The target is a DUF1798 family protein.

Target sequence: MSEEAEVKLKELTLQISRLNKKAFRQFSERTQLTDYQTDFYGEVKPFADKMQLLIDAWRPLAEEWVRSNRPKYVFPIQIKDTYDNLSIVCVTAFQKDTRRRRFLETIKSIDYVLDHILLQAGRDGEQG

Starting binder sequence: SEARSASRSSEDSEQDRLWEELGEAPKKLNAGGDDDDVSDEFIRRLVALVEQFREFLRREPRA

A model of the two together, with the target as the first chain:
């Protein structure tokens, strides 16, 4: 994988990680408010569209990175699972009926994979 | 309740239906009460419902 592609992978992974944290905060702090009403076109759509754009660009780079570098604790199935989970949580974070335990575990599973990529990507070229 | 349904656009009704279905999918797939059981089929269904919901929002009519 080219050095330029690995830099892009790391940048996309960081942006996705920030959106995952926003999804967690949306669910925990706003969606749970008693008078919360979901704003589909003002909030859900823009957030979900941004996440989808990022994960579509991210997935092929992450898959190639795993194949090329064989990083510790990150496997191809986890890239697919993380892609799917991100596409789900960016919408269900806005739904009051979302099961809290499952949502939070999904957020945590996403963070695990993204953190390993952030830790390991670029070790060859600069600071590890 | 039917009068309220008649006063809403067909797009609002479909939006509400997809939103409700998305919220109910985990309950239907986990009818046995096992909160930690996550199957490939469960995830595929959630992804499909989310995609339907997003596609509905993307096709916003110009009116």
């Amino acid at each position: 994988m080219s050095e330029e592609a690995e830099v892009k992978l790391k940048e996309l992974t960081l942006q996705i990680s920030r959106l995952n944290k926003k999804a967690f905060r949306q669910f925990s702090e706003r969606t749970q408010l008693t008078d919360y009403q979901t704003d589909f076109y003002g909030e859900v759509k823009p957030f979900a569209d941004k996440m989808q754009l990022l994960i579509d660009a991210w997935r092929p780079l992450a898959e190639e990175w795993v194949r090329s570098n064989r990083p510790k604790y990150v496997f191809p199935i986890q890239i697919k699972d993380t892609y799917d989970n991100l596409s789900i949580v960016c919408v269900t974070a806005f739904q009051k009926d979302t099961r809290r335990r499952r949502f939070l575990e999904t957020i945590k599973s996403i963070d695990y994979v993204l953190d390993h990529i952030l830790l390991q990507a670029g070790r060859d070229g600069e600071q590890g | 309740s039917e009068a309220r349904s008649a006063s809403r656009s067909s797009e609002d009704s479909e939006q509400d239906r997809l939103w409700e279905e998305l919220g109910e999918a985990p309950k239907k797939l986990n009818a046995g009460g096992d909160d930690d059981d996550v199957s490939d089929e469960f995830i595929r269904r959630l992804v499909a419902l989310v995609e339907q919901f997003r596609e509905f929002l993307r096709r916003e009519p110009r009116a």

All structures and binding effects described here are computed, and none has been measured.

The first variant applies F42I/L57F to the starting design, which serves as the parent sequence until something outranks it. The binder's Phe42 rests against target Arg102, and its Leu57 against target Tyr41 and Lys45. Predicted affinity is compromised. The variant has no reliable bound structure, so its contacts cannot be read. Both positions stay hydrophobic, which suggests a problem of shape at one or both.

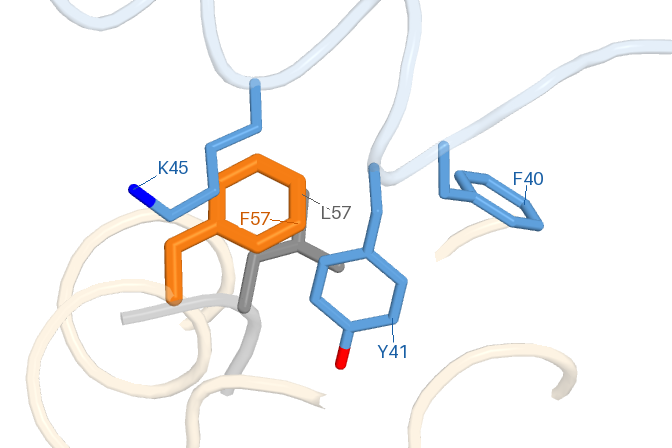
L57F near target Phe40, Tyr41 and Lys45, with the old side chain gray, the new one orange and target residues blue. Here and below, any dashes link polar atoms that lie close in one sampled model; some don't hold up in repeat predictions, and the text doesn't count them.

Next comes W19I/E60Y. Binder Trp19 lies among target Thr38, Phe40, Val91, Phe94 and Gln95, with a backbone hydrogen bond to Gln95, while binder Glu60 has no lasting contact. Of the two designs, the better predicted binder is the parent sequence. The variant finds no convincing placement. A short, branched isoleucine may cover this broad patch poorly, though the tyrosine could also contribute.

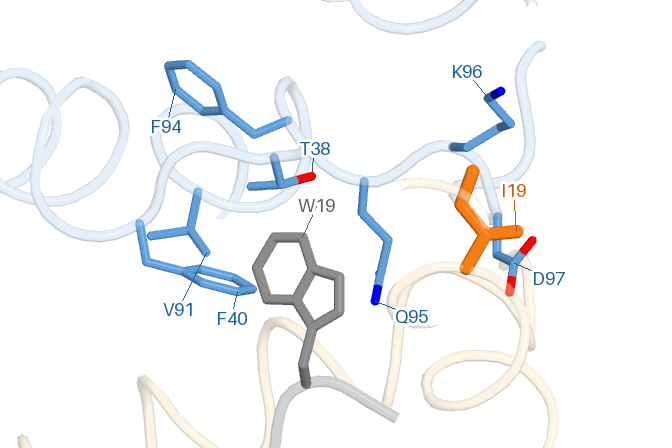
W19I, overlaid on the parent's pose, with target Thr38, Phe40, Val91 and Phe94 through Asp97.

F42V/L46V/F53V puts valine at binder positions that touch target Arg102, Ile88, and Phe40 and Val91, respectively. Against the target, this variant is predicted to perform worse than the parent sequence. Its binding mode is unresolved. Valine is small and a mediocre helix former, so introducing it repeatedly may both thin the packing and loosen the second helix.

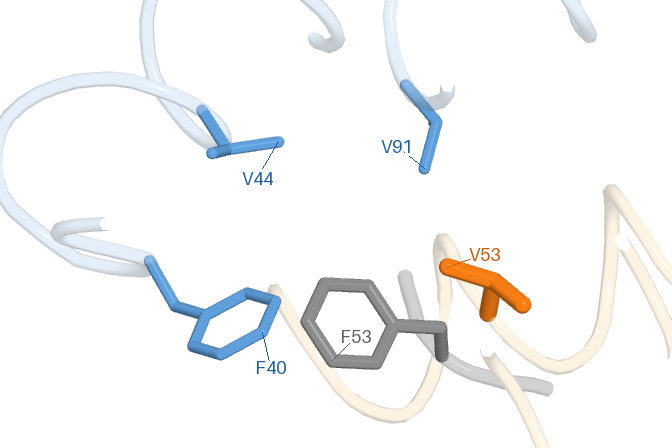
F53V with target Phe40, Val44 and Val91.

W19F/D36P shrinks the binder's ring beside target Phe40 and Val91 and replaces binder Asp36, which forms a salt bridge with target Arg101 but also lies near target Glu105. The computed binding verdict is unfavorable. No dependable complex emerges. Proline removes the charge and restricts the backbone, which might matter, but its effect cannot be separated from that of the smaller ring.

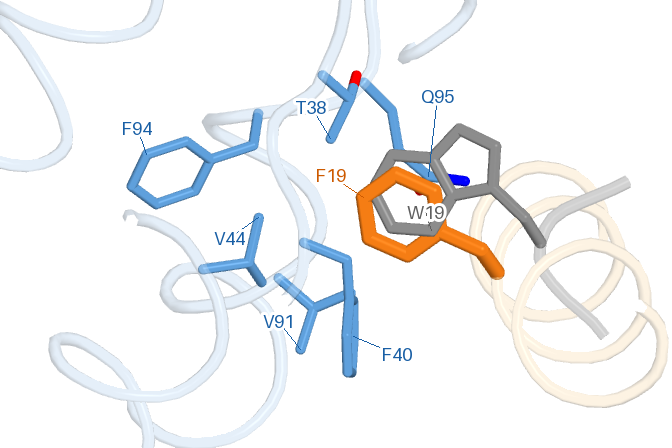
W19F with target Thr38, Phe40, Val44, Val91, Phe94 and Gln95.

D36Y/L46I/L57I replaces the same aspartate, along with the binder leucines that meet target Ile88 (Leu46) and Tyr41 and Lys45 (Leu57). Our calculations indicate that it disfavors complex formation. The placement is again uncertain. Isoleucine matches leucine in size but branches closer to the backbone, so it may fit these helical sites less well; losing the salt bridge is another possible cause.

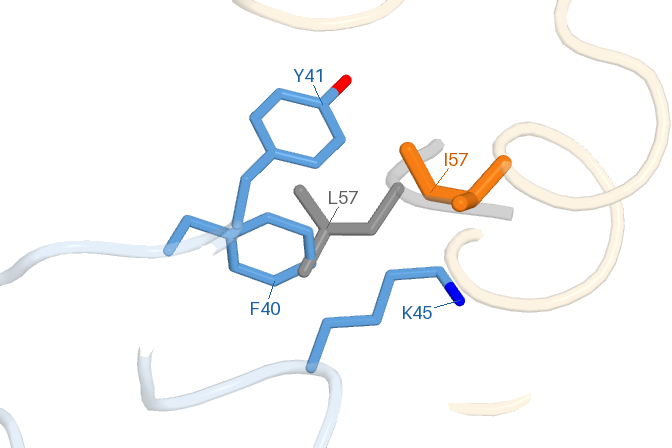
L57I with target Phe40, Tyr41 and Lys45.

In Q15I/A31D/V47L, the binder's outgoing Gln15 touches target Phe40, Ala31 has no regular partner, and Val47 sits against target Asp84 and Ile88. Predicted affinity is improved, and this variant becomes the parent sequence. Binder Ile15 reaches target Tyr41 as well as Phe40, Leu47 keeps the valine's partners, and Asp31 stays unengaged. Better hydrophobic coverage plausibly outweighs the loss of contacts from binder Gly23 to target Gln95 and binder Ile43 to target Asp84.

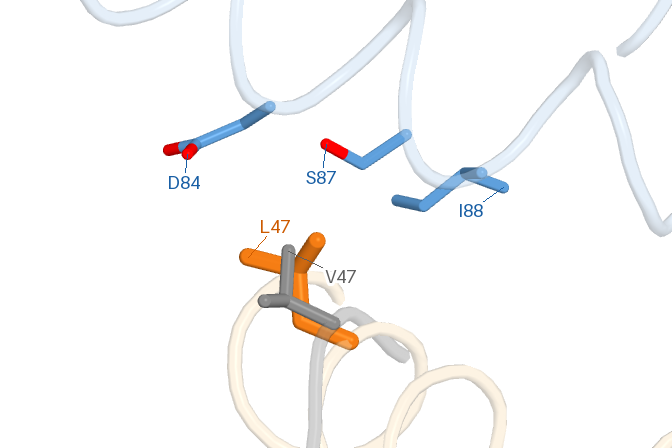
V47L with target Asp84, Ser87 and Ile88.

W19F/P26K/R58D revisits the binder's tryptophan in the patch around target Phe40. It also replaces binder Pro26, which grazes target Arg99 and Arg102, and binder Arg58, which grazes target Lys45. The parent sequence is the better predicted binder by a wide margin. With no trustworthy structure for the variant, contacts offer no explanation, and no single change can be blamed.

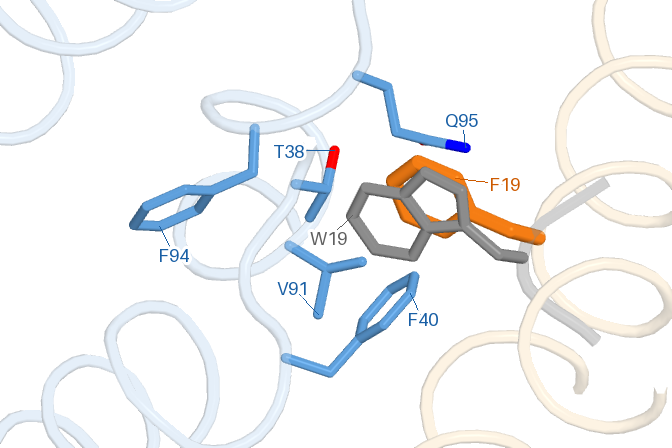
W19F with target Thr38, Phe40, Val91, Phe94 and Gln95.

G23S/K27H/R58D changes binder residues at the fringes of the interface: Gly23 near target Gln95 and Asp97, Lys27 near target Arg99, and Arg58 near target Lys45. The variant is expected to perform on par with the parent sequence, which is retained. Binder Ser23 remains marginal, His27 packs and hydrogen-bonds with target Arg99, and Asp58 pairs with target Lys45. These gains may be offset by Asp58's closeness to the like-charged target Asp49, and by lost bonds from binder Asp35 and Asp36 to target Arg102 and Arg101.

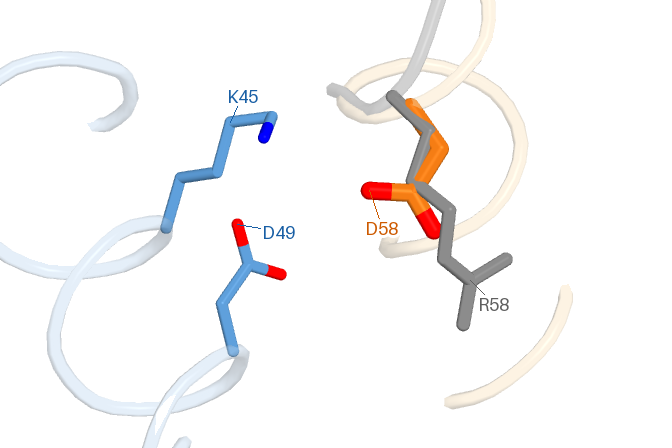
R58D with target Lys45 and Asp49.

P26K/N30D/R58D replaces binder Pro26 and Asn30, both just brushing target Arg99 and Arg102, together with Arg58 beside target Lys45. The computed verdict is favorable, making this the new parent sequence. Binder Lys26 lies against target Thr92, hydrogen-bonds to Gln95 and forms a salt bridge with Asp97. Binder Asp30, Asp31 and Asp58 pair with target Arg102, Arg99 and Lys45, respectively. Matching charges probably outweigh some like-charge encounters and the lost contacts of binder Asp35, Asp36 and Phe42. Removing a proline may also steady the first helix.

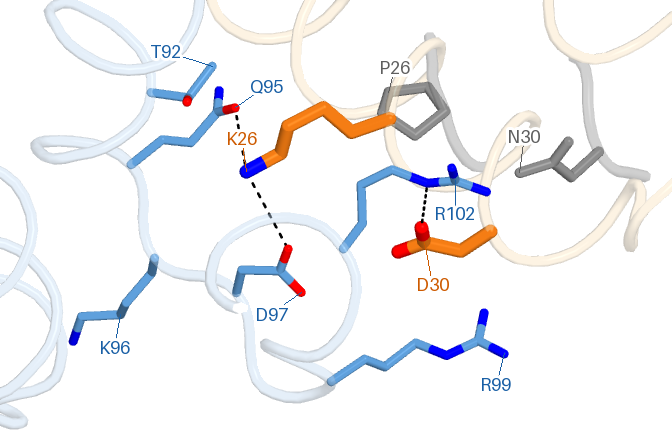
P26K/N30D with target Thr92, Gln95, Lys96, Asp97, Arg99 and Arg102.

L46H/F53Y/F56W alters the binder's second helix, where Leu46 meets target Ile88, Phe53 meets target Phe40 and Val91, and Phe56 skims target Tyr41. Our calculations indicate that it strongly disfavors complex formation. No credible binding mode is found. Histidine and the tyrosine hydroxyl bring polar atoms to a greasy surface, where they may shed water without finding partners, and tryptophan adds bulk.

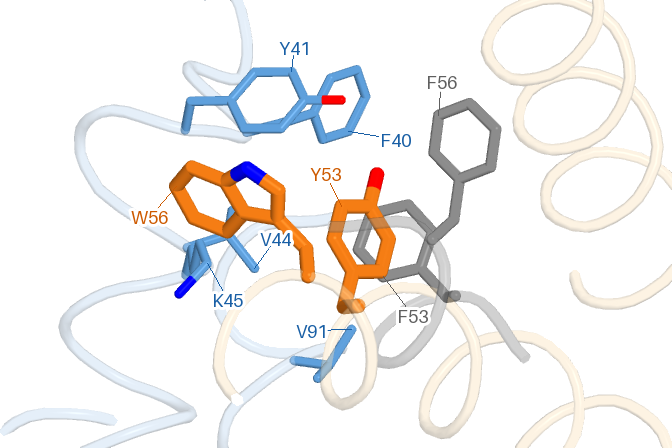
F53Y/F56W, overlaid on the parent's pose, with target Phe40, Tyr41, Val44, Lys45 and Val91.

R8S/E60D changes loop residues of the binder. Arg8 has no persistent contact, and Glu60 now leans on target Tyr41. Predicted affinity is essentially unaltered, so the parent sequence stays. Binder Ser8 is also unengaged, and the shorter Asp60 only just reaches the tyrosine, suggesting that this peripheral contact is worth little.

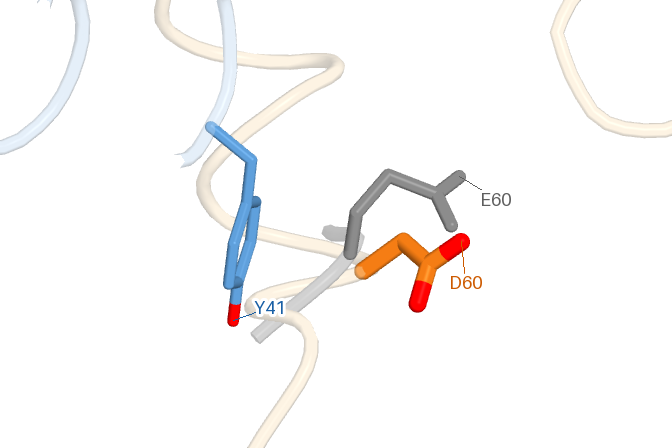
E60D with target Tyr41.

K26S/L29D/R54L removes binder Lys26 from target Thr92, Gln95 and Asp97, and binder Leu29 from target Arg102. It also replaces binder Arg54, which packs against target Ala48, Gln52 and Val91, hydrogen-bonds to Gln52 and pairs with Asp49. The parent sequence is by far the better predicted binder. The variant has no well-defined bound position. Neither serine nor leucine can form the old salt bridges, a plausible cost, although the aspartate may share responsibility.

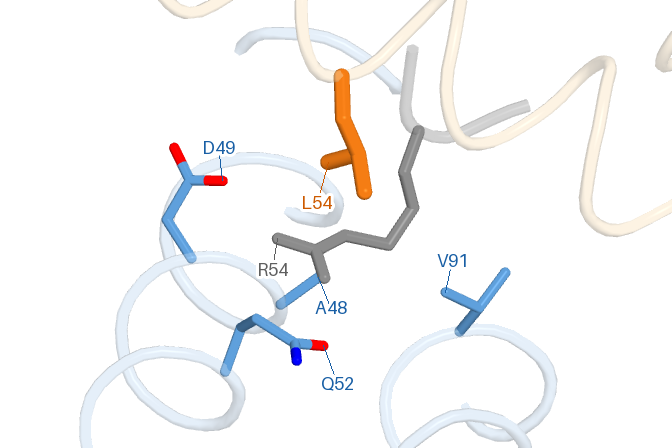
R54L, overlaid on the parent's pose, with target Ala48, Asp49, Gln52 and Val91.

G23N/R54A/P61A takes out that same arginine, along with binder Gly23, faintly touching target Gln95, and binder Pro61, which has no stable contact. The variant is predicted to perform far worse than the parent sequence, and it cannot be placed with confidence. Both replacements of binder Arg54 accompany large setbacks. Its long, charged side chain therefore seems important, though it is never changed alone.

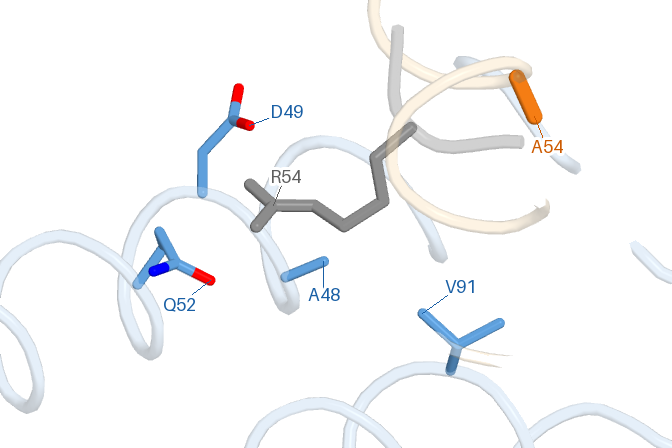
R54A, overlaid on the parent's pose, with target Ala48, Asp49, Gln52 and Val91.

D12M/K27H changes binder residues that have no consistent target contact in the current parent sequence. The computed verdict is favorable, and both changes carry forward. Binder Met12 stays unengaged, whereas His27 packs against target Asp97 and Arg99 and hydrogen-bonds to the Asp97 backbone. Binder Asp30 trades its salt bridge with target Arg102 for a backbone hydrogen bond, and Ile15 loses target Tyr41. A largely neutral ring may suit the arginine's neighborhood better than lysine does, but K27H's earlier appearance in a neutral variant suggests that context matters.

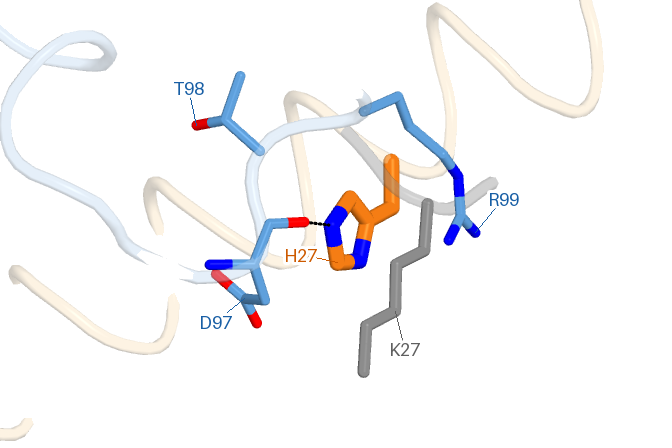
K27H with target Asp97, Thr98 and Arg99.

In D34P/F56A/R62Y, binder Asp34 starts with no firm contact, Phe56 grazes target Tyr41, and Arg62 rests on that tyrosine. Our calculations indicate that the variant disfavors complex formation. None of the new residues holds a contact, and binder Asp30 loses its hydrogen bond to target Arg102. Binder Leu22 and Lys26 gain contacts along target Gln95, Asp97 and Thr98, apparently too little to compensate. The proline's restriction of the binder's loop may also contribute.

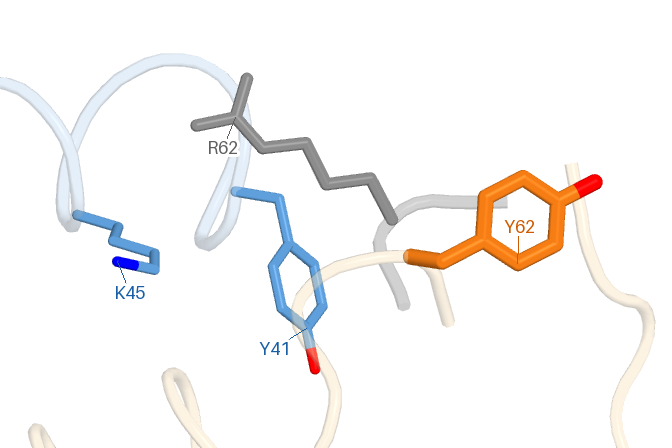
R62Y with target Tyr41 and Lys45.

S13R/H27Q replaces binder Ser13, a loop residue with no settled partner, and binder His27, which engages target Asp97 and Arg99. Predicted affinity is severely compromised, and no reliable complex is obtained. Glutamine can hydrogen-bond but lacks the ring, which may cost packing. Earlier designs are placed on the target with lysine here, however, so histidine is not always required, and the new arginine may play a part.

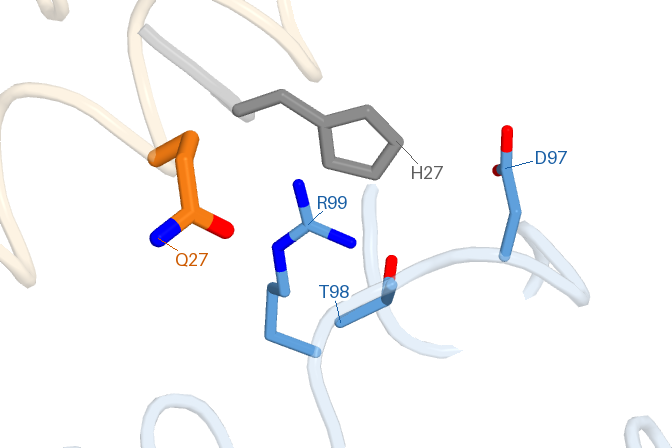
H27Q, overlaid on the parent's pose, with target Asp97, Thr98 and Arg99.

K26L/L46A/F53L alters the hydrophobic center. Binder Lys26 now packs against target Ile88 and Thr92, Leu46 against Ile88, and Phe53 against Phe40, Val44 and Val91. Neither design is the clearly better predicted binder, so the parent sequence stands. Binder Leu26 keeps the lysine's partners, suggesting that hydrocarbon packing matters there. Binder Ala46 and Leu53 retain only glancing contact, while binder Ile15, Leu22 and Leu29 pick up target Tyr41, Thr92 and Arg102. Such repacking may compensate for the smaller side chains and for other lost contacts.

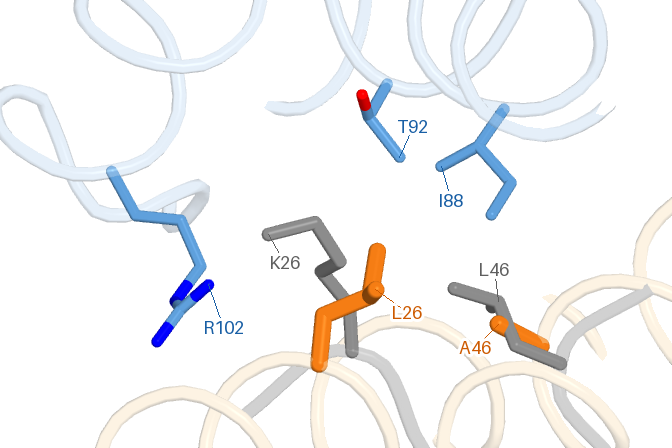
K26L/L46A with target Ile88, Thr92 and Arg102.

W19F/L22V/F56A trims binder Trp19, whose patch now includes target Val44, binder Leu22 on target Val91, and binder Phe56 at the edge of target Tyr41. The variant is predicted to perform better than the parent sequence and replaces it. Binder Phe19 keeps the backbone hydrogen bond and all the tryptophan's partners except Val44. Binder Val22 still meets target Val91, Ala56 is unengaged, and Val50 gains target Ile88. The smaller residues may let the helices settle more snugly. W19F and F56A both appear in earlier losing variants, so their value probably depends on the surrounding sequence.

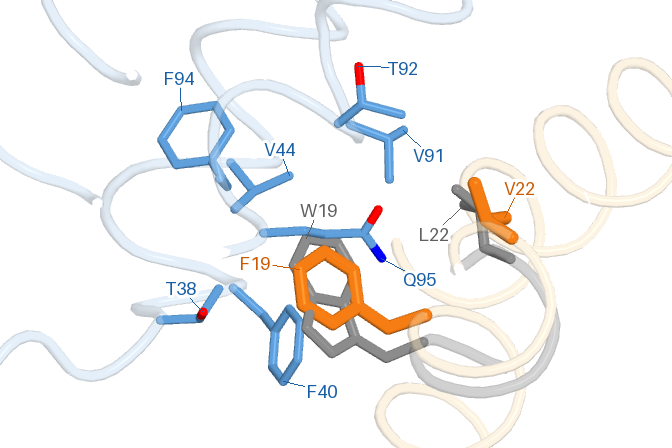
W19F/L22V with target Thr38, Phe40, Val44, Val91, Thr92, Phe94 and Gln95.

S5R/G23S/R62N replaces binder Ser5, which has no steady partner, Gly23, which brushes target Gln95, and Arg62, which lies on target Tyr41. The computed verdict is neutral, and the changes are not kept. Binder Arg5 stays unengaged and Asn62 scarcely reaches Tyr41, while binder Ser23 and Glu60 hydrogen-bond to target Asp97 and Tyr41. Such bonds may do little more than replace bonds to water, and binder Glu20 now lies near the like-charged target Asp97.

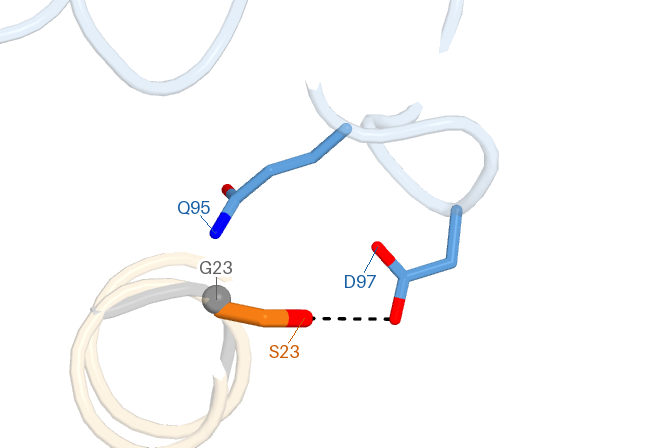
G23S with target Gln95 and Asp97.

The best design overall is thus the W19F/L22V/F56A variant, which also inherits Q15I/A31D/V47L, P26K/N30D/R58D and D12M/K27H. It is predicted to bind far better than the starting design, with a confidently modelled interface.

Final binder sequence: SEARSASRSSEMSEIDRLFEEVGEAKHKLDDGGDDDDVSDEFIRRLLALVEQFREALDREPRA

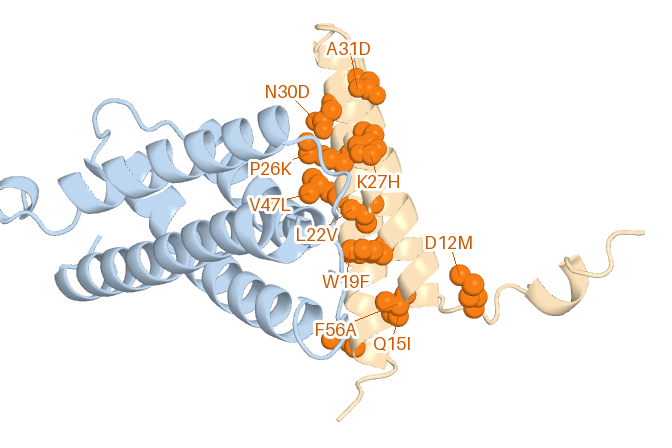
The whole final complex, with the target pale blue, the binder pale orange and side chains that differ from the start as orange spheres.

The predictions favor a binder that covers target Phe40, Tyr41, Val44, Ile88, Val91 and Phe94 with well-fitted nonpolar side chains. That means an aromatic ring at binder position 19, supported by Ile15, Val22, Leu46, Leu47, Val50, Phe53 and Leu57. Larger is not always better, and smaller residues at 46 and 53 are tolerated alongside Leu26. Position 26 suits a lysine or leucine that can lie against target Ile88 and Thr92.

Around this center, the predictions favor polar partners: binder Arg54 for target Asp49 and Gln52, His27 for target Asp97 and Arg99, and aspartates at 30, 31 and 58 for target Arg102, Arg99 and Lys45. They argue against removing Arg54, bringing polar groups to 46 and 53, using isoleucine at 19, or introducing several valines or isoleucines into the second helix together. Since every variant combines changes, these preferences are inferences, and each may depend on the rest of the binder.